User: A loop phenylalanine, set between an aspartate and a leucine, marks a site on the plasmid pRiA4b Orf3-like domain-containing protein from Flavobacteriales. How does a 90-residue minibinder meet this site?

Target: MIYRIRIILDCKEDVIRDIEIKETCSFEDLHLLIINYFNFNKGEMASFYLSNDDWKQGDEIMLESFEKNSSQMIMKNTNLNTIVNEKQKKFIYVYDFLKLWTFFIEIFELSDEKKDTVYPKNIFSKGNLPKEAPEKQFIGEQKRNTYEDENLDYTNFDDYY

Starting binder: NEENEARKDKIFEVFDKALEDGITPEGLKGGAQQIIYIIRAILASPDVSEEDKEILEEAEKMLLEFLANQGGKSEMAAISEFLRKKLRYN

Structure prediction before any mutation:
């Protein structure tokens, strides 16, 4: 099976890439694909987070482990099809933990593998990466800024600009 | 070895960014994680000197303890200064 995945940069402009990738690929394969599409350096830290319809940051799939005896999910050891299901189709990807390049990722369609087709494959592109990462603060990064306390989120964004 | 020199340059670039005014606790944590990641890449290189290996292993330990203890800017600055002096960086 092939996953059709939409990758959206969290910024005010439309920066979108849609891809087709084999379900048996790892989260490391997806990470490297994002690196290539946006011409990022491989030397920066990154993570995926399981997410939901509210784009809350959930459980982390890390590029590298930083704690002993961690049961933490690691990208190279975690295939997409072991995580993706009818209830888990949305992820957040953060690249460079100082700049916080943040991407919303959704598996929006499954398809059969096409004969004589090379995967992964880009199927849609819109927009260009801005020169600098947008200043962002998501609801999932801080518990105090959850949807039940929305005034703090809006105030913070206004204060940042 | 040229690749490892570029990695060392990047380590100090990350330290400098992490120590800027206005960095958040999340950014400080992310900076430490990013530095550890680069250190591990140097340590995996066959070209790392035994002297640099010992220095970078100590820095990795300090940064892992920093993360475990949710360290602050003063602790990050101390680690940056230790590593800068030991590697003879300006």
């Amino acid at each position: 099976m092939i996953y059709r995945i939409r990758i959206i940069l969290d910024c005010k402009e439309d920066v979108i890439r849609d891809i087709e990738i084999k379900e048996t690929c790892s989260f490391e394969d997806l990470h490297l694909l994002i690196i290539n599409y946006f011409n990022f350096n491989k030397g920066e830290m990154a993570s995926f987070y399981l997410s939901n319809d509210d784009w809350k940051q959930g459980d982390e799939i890390m590029l590298e482990s930083f704690e002993k005896n961690s049961s933490q999910m690691i990208m190279k050891n975690t295939n997409l099809n072991t995580i993706v299901n009818e209830k888990q189709k949305k992820f957040i990807y953060v690249y460079d933990f100082l700049k916080l390049w943040t991407f919303f990722i959704e598996i929006f369609e499954l398809s059969d593998e096409k004969k004589d087709t090379v995967y992964p494959k880009n199927i849609f592109s819109k927009g260009n990466l801005p020169k600098e990462a947008p200043e962002k603060q998501f609801i999932g990064e801080q518990k105090r800024n959850t949807y039940e306390d929305e005034n703090l989120d809006y105030t913070n964004f206004d204060d940042y600009y | 070895n040229e690749e490892n020199e570029a990695r060392k340059d990047k380590i100090f670039e990350v330290f400098d960014k992490a120590l800027e005014d206005g960095i958040t606790p999340e950014g400080l944590k992310g900076g430490a994680q990013q530095i550890i990641y680069i250190i591990r890449a140097i340590l995996a290189s066959p070209d790392v000197s035994e002297e640099d290996k010992e220095i970078l292993e100590e820095a990795e330990k300090m940064l892992l303890e920093f993360l475990a203890n949710q360290g602050g800017k003063s602790e990050m600055a101390a680690i940056s200064e230790f590593l800068r002096k030991k590697l003879r960086y300006n």

Model: All structures and binding effects here are predicted rather than measured. The binder's second helix lies against target Glu44, Met45 and the loop from Leu63 to Phe66. Its first helix reaches target Glu44 and Leu98, and its third meets Phe66.

User: How does predicted affinity change with Gly30Lys in the binder?

Model: It rises sharply. Glycine in helix 2 only grazes target Phe97, whereas lysine rests against that ring and forms a salt bridge with target Glu60. A long hydrocarbon stem with a positive tip probably suits both neighbours. This becomes the working design.

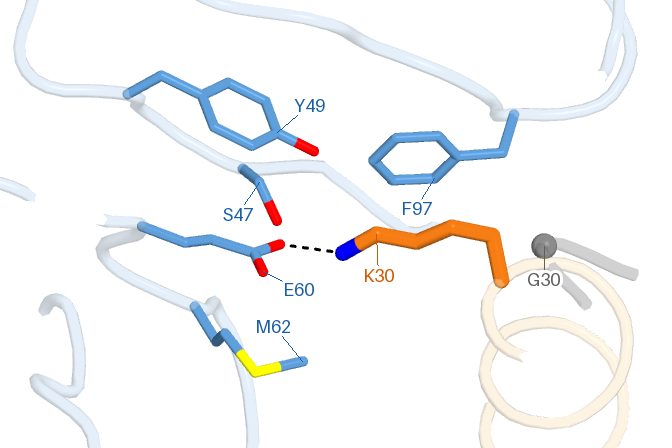
Gly30Lys, with the old residue gray, the new one orange, and target Ser47, Tyr49, Glu60, Met62 and Phe97 blue. Only one of the repeated predictions is pictured each time, with dashes for its possible hydrogen bonds; the text counts only contacts that most of the models share.

User: Does Tyr37His/Leu64Ala strengthen or weaken the complex?

Model: It greatly weakens the modelled complex, and the binder sits differently. Tyr37 in helix 2 covers target Gly43, Glu44, Met45, Leu63 and Glu64, while Leu64 in helix 3 brushes target Phe66. Neither replacement holds a lasting contact. Losing the broad tyrosine surface is the likelier cause, though the substitutions are not separated.

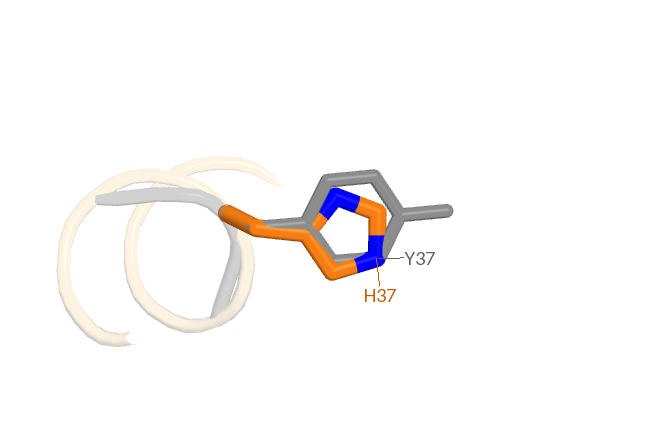
Tyr37His, with the old binder laid onto the new pose and no target residue close enough to draw.

User: Is Arg40Pro a gain-of-binding variant?

Model: No, predicted binding drops steeply. Arg40 forms a salt bridge with target Glu64 and a hydrogen bond to the Ser65 backbone. The variant cannot be placed reliably, so its contacts are unknown. Proline lacks a backbone amide hydrogen and plausibly disrupts helix 2.

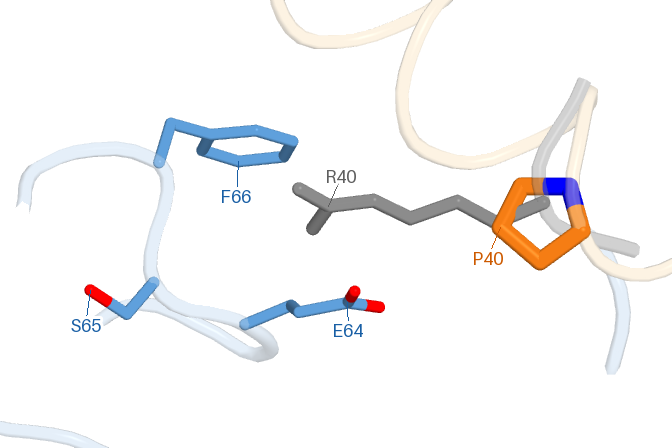
Arg40Pro laid onto the earlier pose, beside target Glu64, Ser65 and Phe66.

User: What does Gly27Ile do to affinity?

Model: Predicted affinity holds steady. Glycine, early in helix 2, skims target Phe138 and Ile139, and isoleucine merely skims Phe138. Binder Leu67 gains contact with target Phe66, but the added bulk itself seems to find little to hold. The working design keeps glycine.

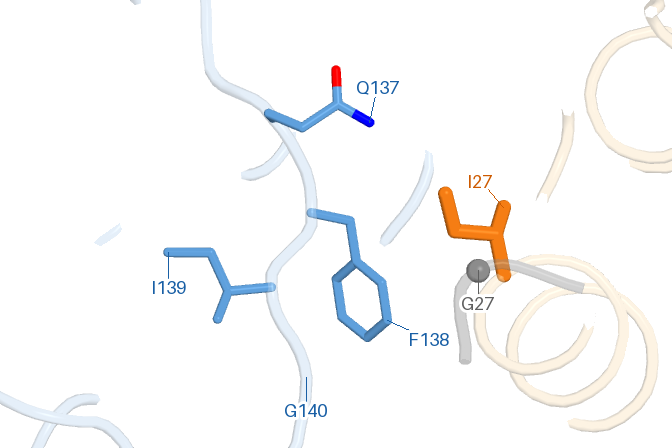
Gly27Ile near target Gln137, Phe138, Ile139 and Gly140.

User: Is the complex stronger or weaker with Gly27Tyr/Gln34Met?

Model: It is predicted to be much stronger. Tyr27 lies against target Phe138 and hydrogen-bonds to the Phe97 backbone. Met34 keeps glutamine's packing against target Met45 and Phe97 but gives up hydrogen bonds to Asp96 and the Phe97 backbone. The pose shifts, bringing binder Val14 onto target Leu98 and binder Lys30 onto target Met45. Tyrosine's ring and hydroxyl offer a plausible explanation, but the credit belongs to the pair, and both are carried forward.

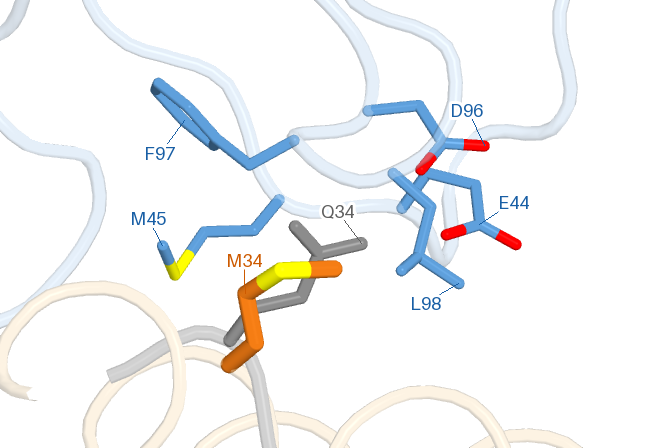
Gln34Met among target Glu44, Met45, Asp96, Phe97 and Leu98.

User: Does Val14Trp count as a gain of binding?

Model: No, it is expected to lose binding. Valine in helix 1 contacts target Leu98. Tryptophan reaches Phe97 as well, but binder Lys30 loses target Met45. The large ring may disturb the neighbouring fit.

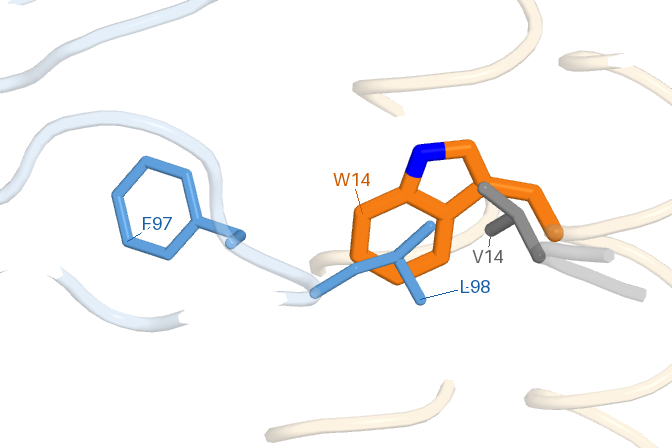
Val14Trp beside target Phe97 and Leu98.

User: Describe the affinity change from Gln33Met.

Model: Predicted affinity falls a long way. Glutamine in helix 2 sits against target Met45 and Phe66, and methionine adds Met62. However, the binder shifts, and its Lys30 comes away from target Met45 and Phe138. One extra local contact apparently costs a better arrangement overall.

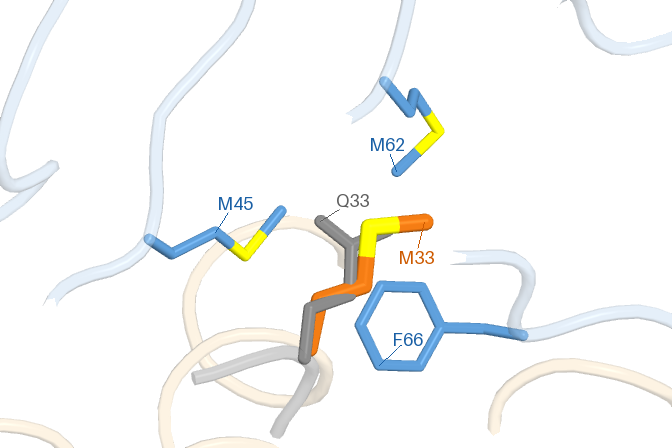
Gln33Met with target Met45, Met62 and Phe66.

User: Does Lys10Arg/Tyr37Met tighten or loosen the complex?

Model: It loosens it, by prediction. In helix 1, arginine keeps lysine's salt bridges to target Glu44 and Asp96 but loses Leu98. Met37 retains target Met45, Leu63 and Glu64 while trading Glu44 for Phe66. Binder Lys30 also loses target Phe138. Either substitution could be responsible, and neither is kept.

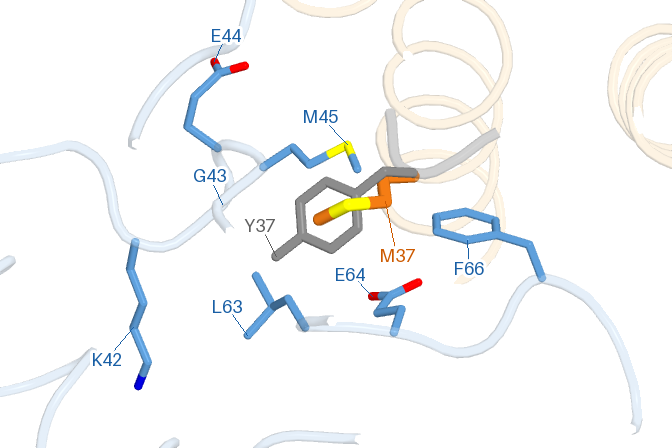
Tyr37Met with target residues including Glu44, Met45, Leu63, Glu64 and Phe66.

User: Should Thr24Met/Lys30Ser be considered a gain-of-binding design?

Model: No, the computed loss is large, and no dependable pose emerges. Thr24 sits in a loop without lasting target contact, whereas Lys30 pairs with target Glu60 and touches Met45, Phe97 and Phe138. Serine has neither the reach nor the charge, which probably explains the loss, given how Gly30Lys fares alone.

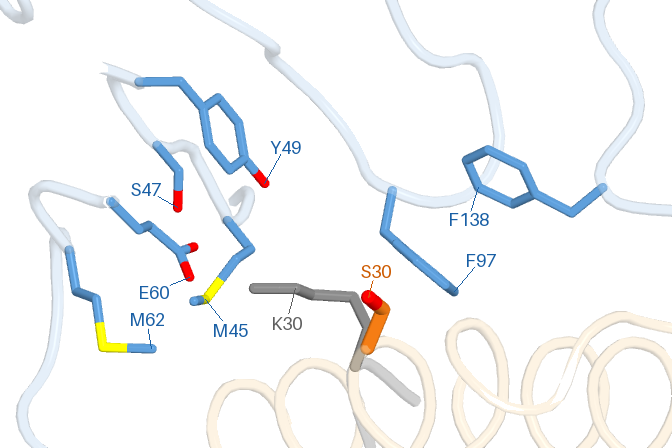
Lys30Ser with target residues including Met45, Glu60, Phe97 and Phe138.

User: How does affinity respond to Gly31Leu/Met34Gln?

Model: Predicted affinity rises. Leu31 in helix 2 meets target Phe97, where glycine has no steady contact. The restored Gln34 packs against target Met45 and Phe97, as methionine does, and adds hydrogen bonds to Glu44, Asp96 and the Phe97 backbone. Binder Glu26 gains target Phe138 and the Glu141 backbone, while binder Lys30 leaves target Met45. Both nonpolar cover and polar pairing may contribute, and both substitutions enter the working design.

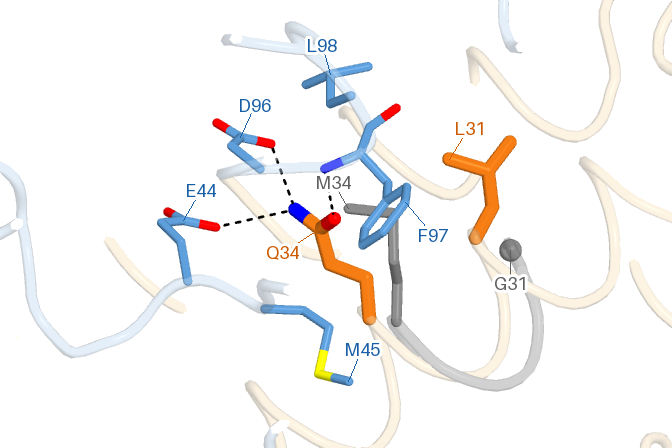
Gly31Leu/Met34Gln among target Glu44, Met45, Asp96, Phe97 and Leu98.

User: Does Glu26Phe/Gln34Glu strengthen or weaken the complex?

Model: It is predicted to do neither. Phe26 only grazes target Phe138, giving up Gly140 and the Glu141 hydrogen bond. Glu34 puts negative charge near target Glu44 and Asp96, yet bonds to the Met45 and Phe97 backbones. Binder Tyr27 gains target Leu100, while binder Lys10 and Leu31 lose packing against target Glu44 and Phe97, respectively. These contacts do not readily explain the tolerance. The pair is not adopted.

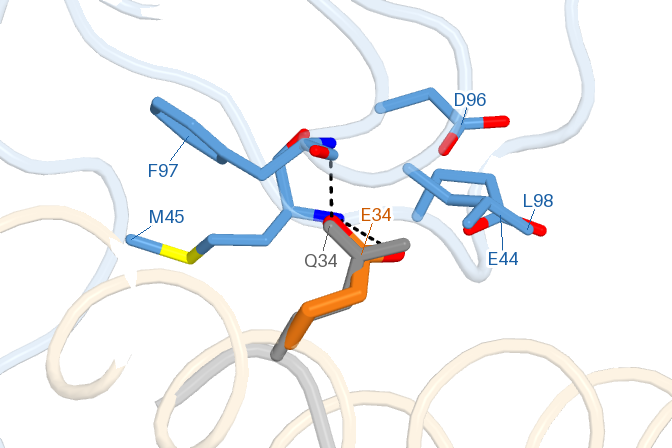
Gln34Glu among target Glu44, Met45, Asp96, Phe97 and Leu98.

User: Does Glu13Trp gain binding?

Model: No, the computed effect is neutral. Either side chain at this helix 1 position only brushes target Leu98, so it probably lies too far out to matter. Glu13 stays.

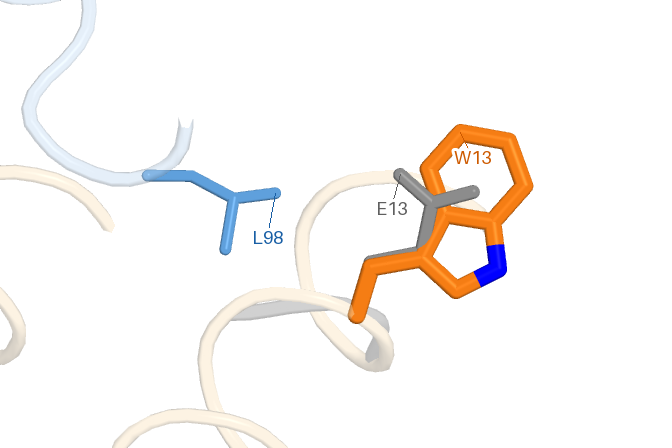
Glu13Trp near target Leu98.

User: What happens to affinity with Arg40Glu/Leu64Met?

Model: Predicted affinity stays level. Glu40 loses arginine's contacts with target Glu64, Ser65 and Phe66, and faces Glu64 with a like charge. Met64 settles against target Phe66, which leucine hardly reaches. Either that compensates, or the salt bridge contributes little. The working design is unchanged.

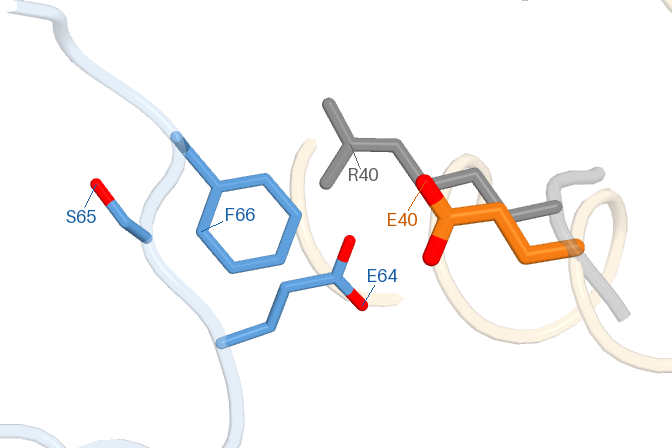
Arg40Glu beside target Glu64, Ser65 and Phe66.

User: Is the complex stronger or weaker with Glu26Ser/Lys29Asp?

Model: Its modelled strength is about the same. Ser26 keeps only faint contact with target Phe138, Gly140 and Glu141, and Asp29 drops lysine's salt bridge to target Glu67. Binder Tyr27 gains target Leu100, while binder Lys10 loses packing against target Glu44. The polar links from this end of helix 2 seem dispensable, perhaps because water competes for them. Neither substitution is retained.

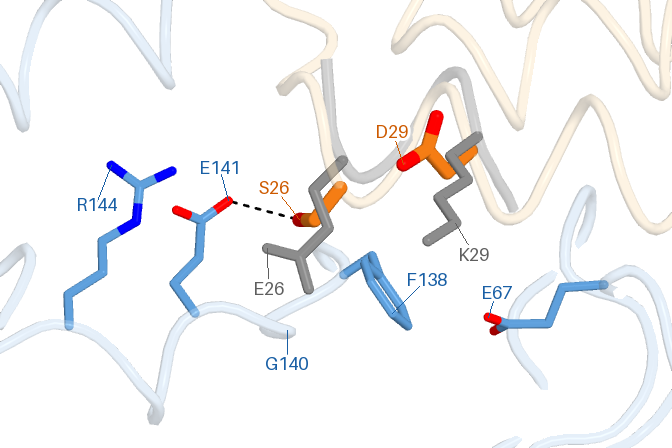
Glu26Ser/Lys29Asp with target Glu67, Phe138, Gly140, Glu141 and Arg144.

User: Is Tyr89Arg a gain-of-binding variant?

Model: No, predicted binding is essentially unchanged. Neither residue engages the target from this loop near the binder's end, and tyrosine stays.

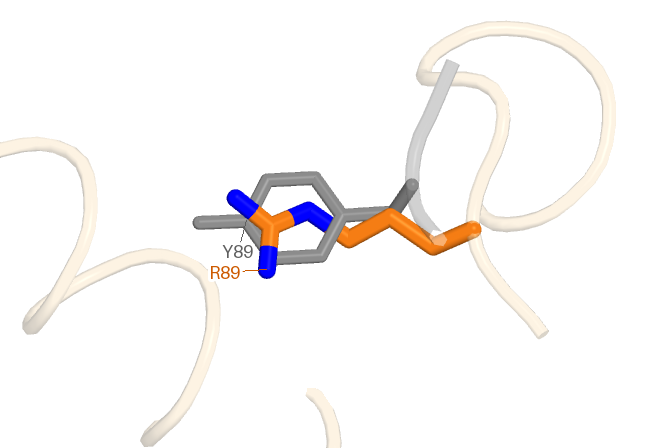
Tyr89Arg, with no target residue close enough to draw.

User: How does Arg40Lys affect affinity?

Model: Predicted affinity holds steady. Lysine preserves the salt bridge to target Glu64 but loses the Ser65 hydrogen bond and Phe66 contact. Arginine stays, though its extra contacts appear optional, which supports helix disruption as the reason proline fares badly.

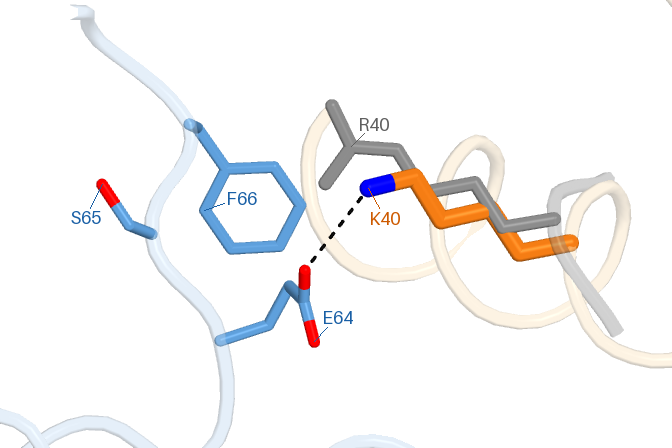
Arg40Lys beside target Glu64, Ser65 and Phe66.

User: Which design ranks highest overall?

Model: The one carrying Gly27Tyr/Gly30Lys/Gly31Leu, with position 34 back at glutamine. Its predicted binding is far better than the starting binder's, and its interface is modelled with confidence.

Its sequence: NEENEARKDKIFEVFDKALEDGITPEYLKKLAQQIIYIIRAILASPDVSEEDKEILEEAEKMLLEFLANQGGKSEMAAISEFLRKKLRYN

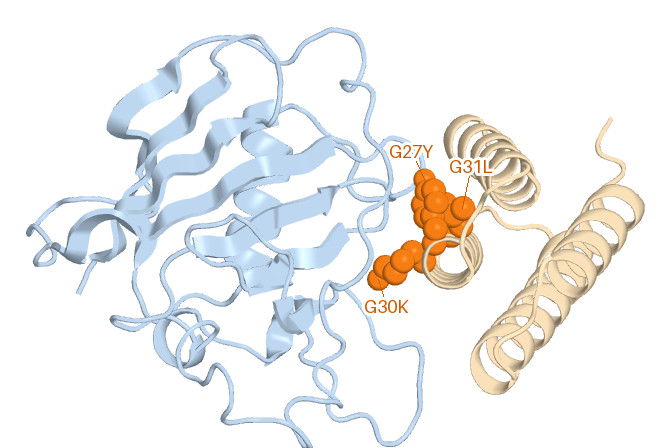
The whole final complex, with the target pale blue, the binder pale orange, and side chains that differ from the start as orange spheres.

User: What does this target want from a binder?

Model: The predictions favor a helix that surrounds target Phe97. The clearest preference is a long, positive side chain at binder position 30, reaching target Glu60. Tyrosine at 27, spanning target Phe138 and the Phe97 backbone, leucine at 31 and hydrogen-bonding glutamine at 34 complete that patch, although their support comes from paired substitutions and position 34 accepts alternatives.

They also favor keeping binder Tyr37 across the target's Met45 and Leu63 loops, binder Lys10 beside target Glu44 and Asp96, compact valine at 14 and glutamine at 33. Binder positions 13, 26, 29 and 89 look tolerant, as does 40 apart from proline. The things to avoid are breaking helix 2, shrinking the side chains at 30 or 37, and adding nonpolar bulk, such as Trp14 or Met33, that gains one contact while disturbing others.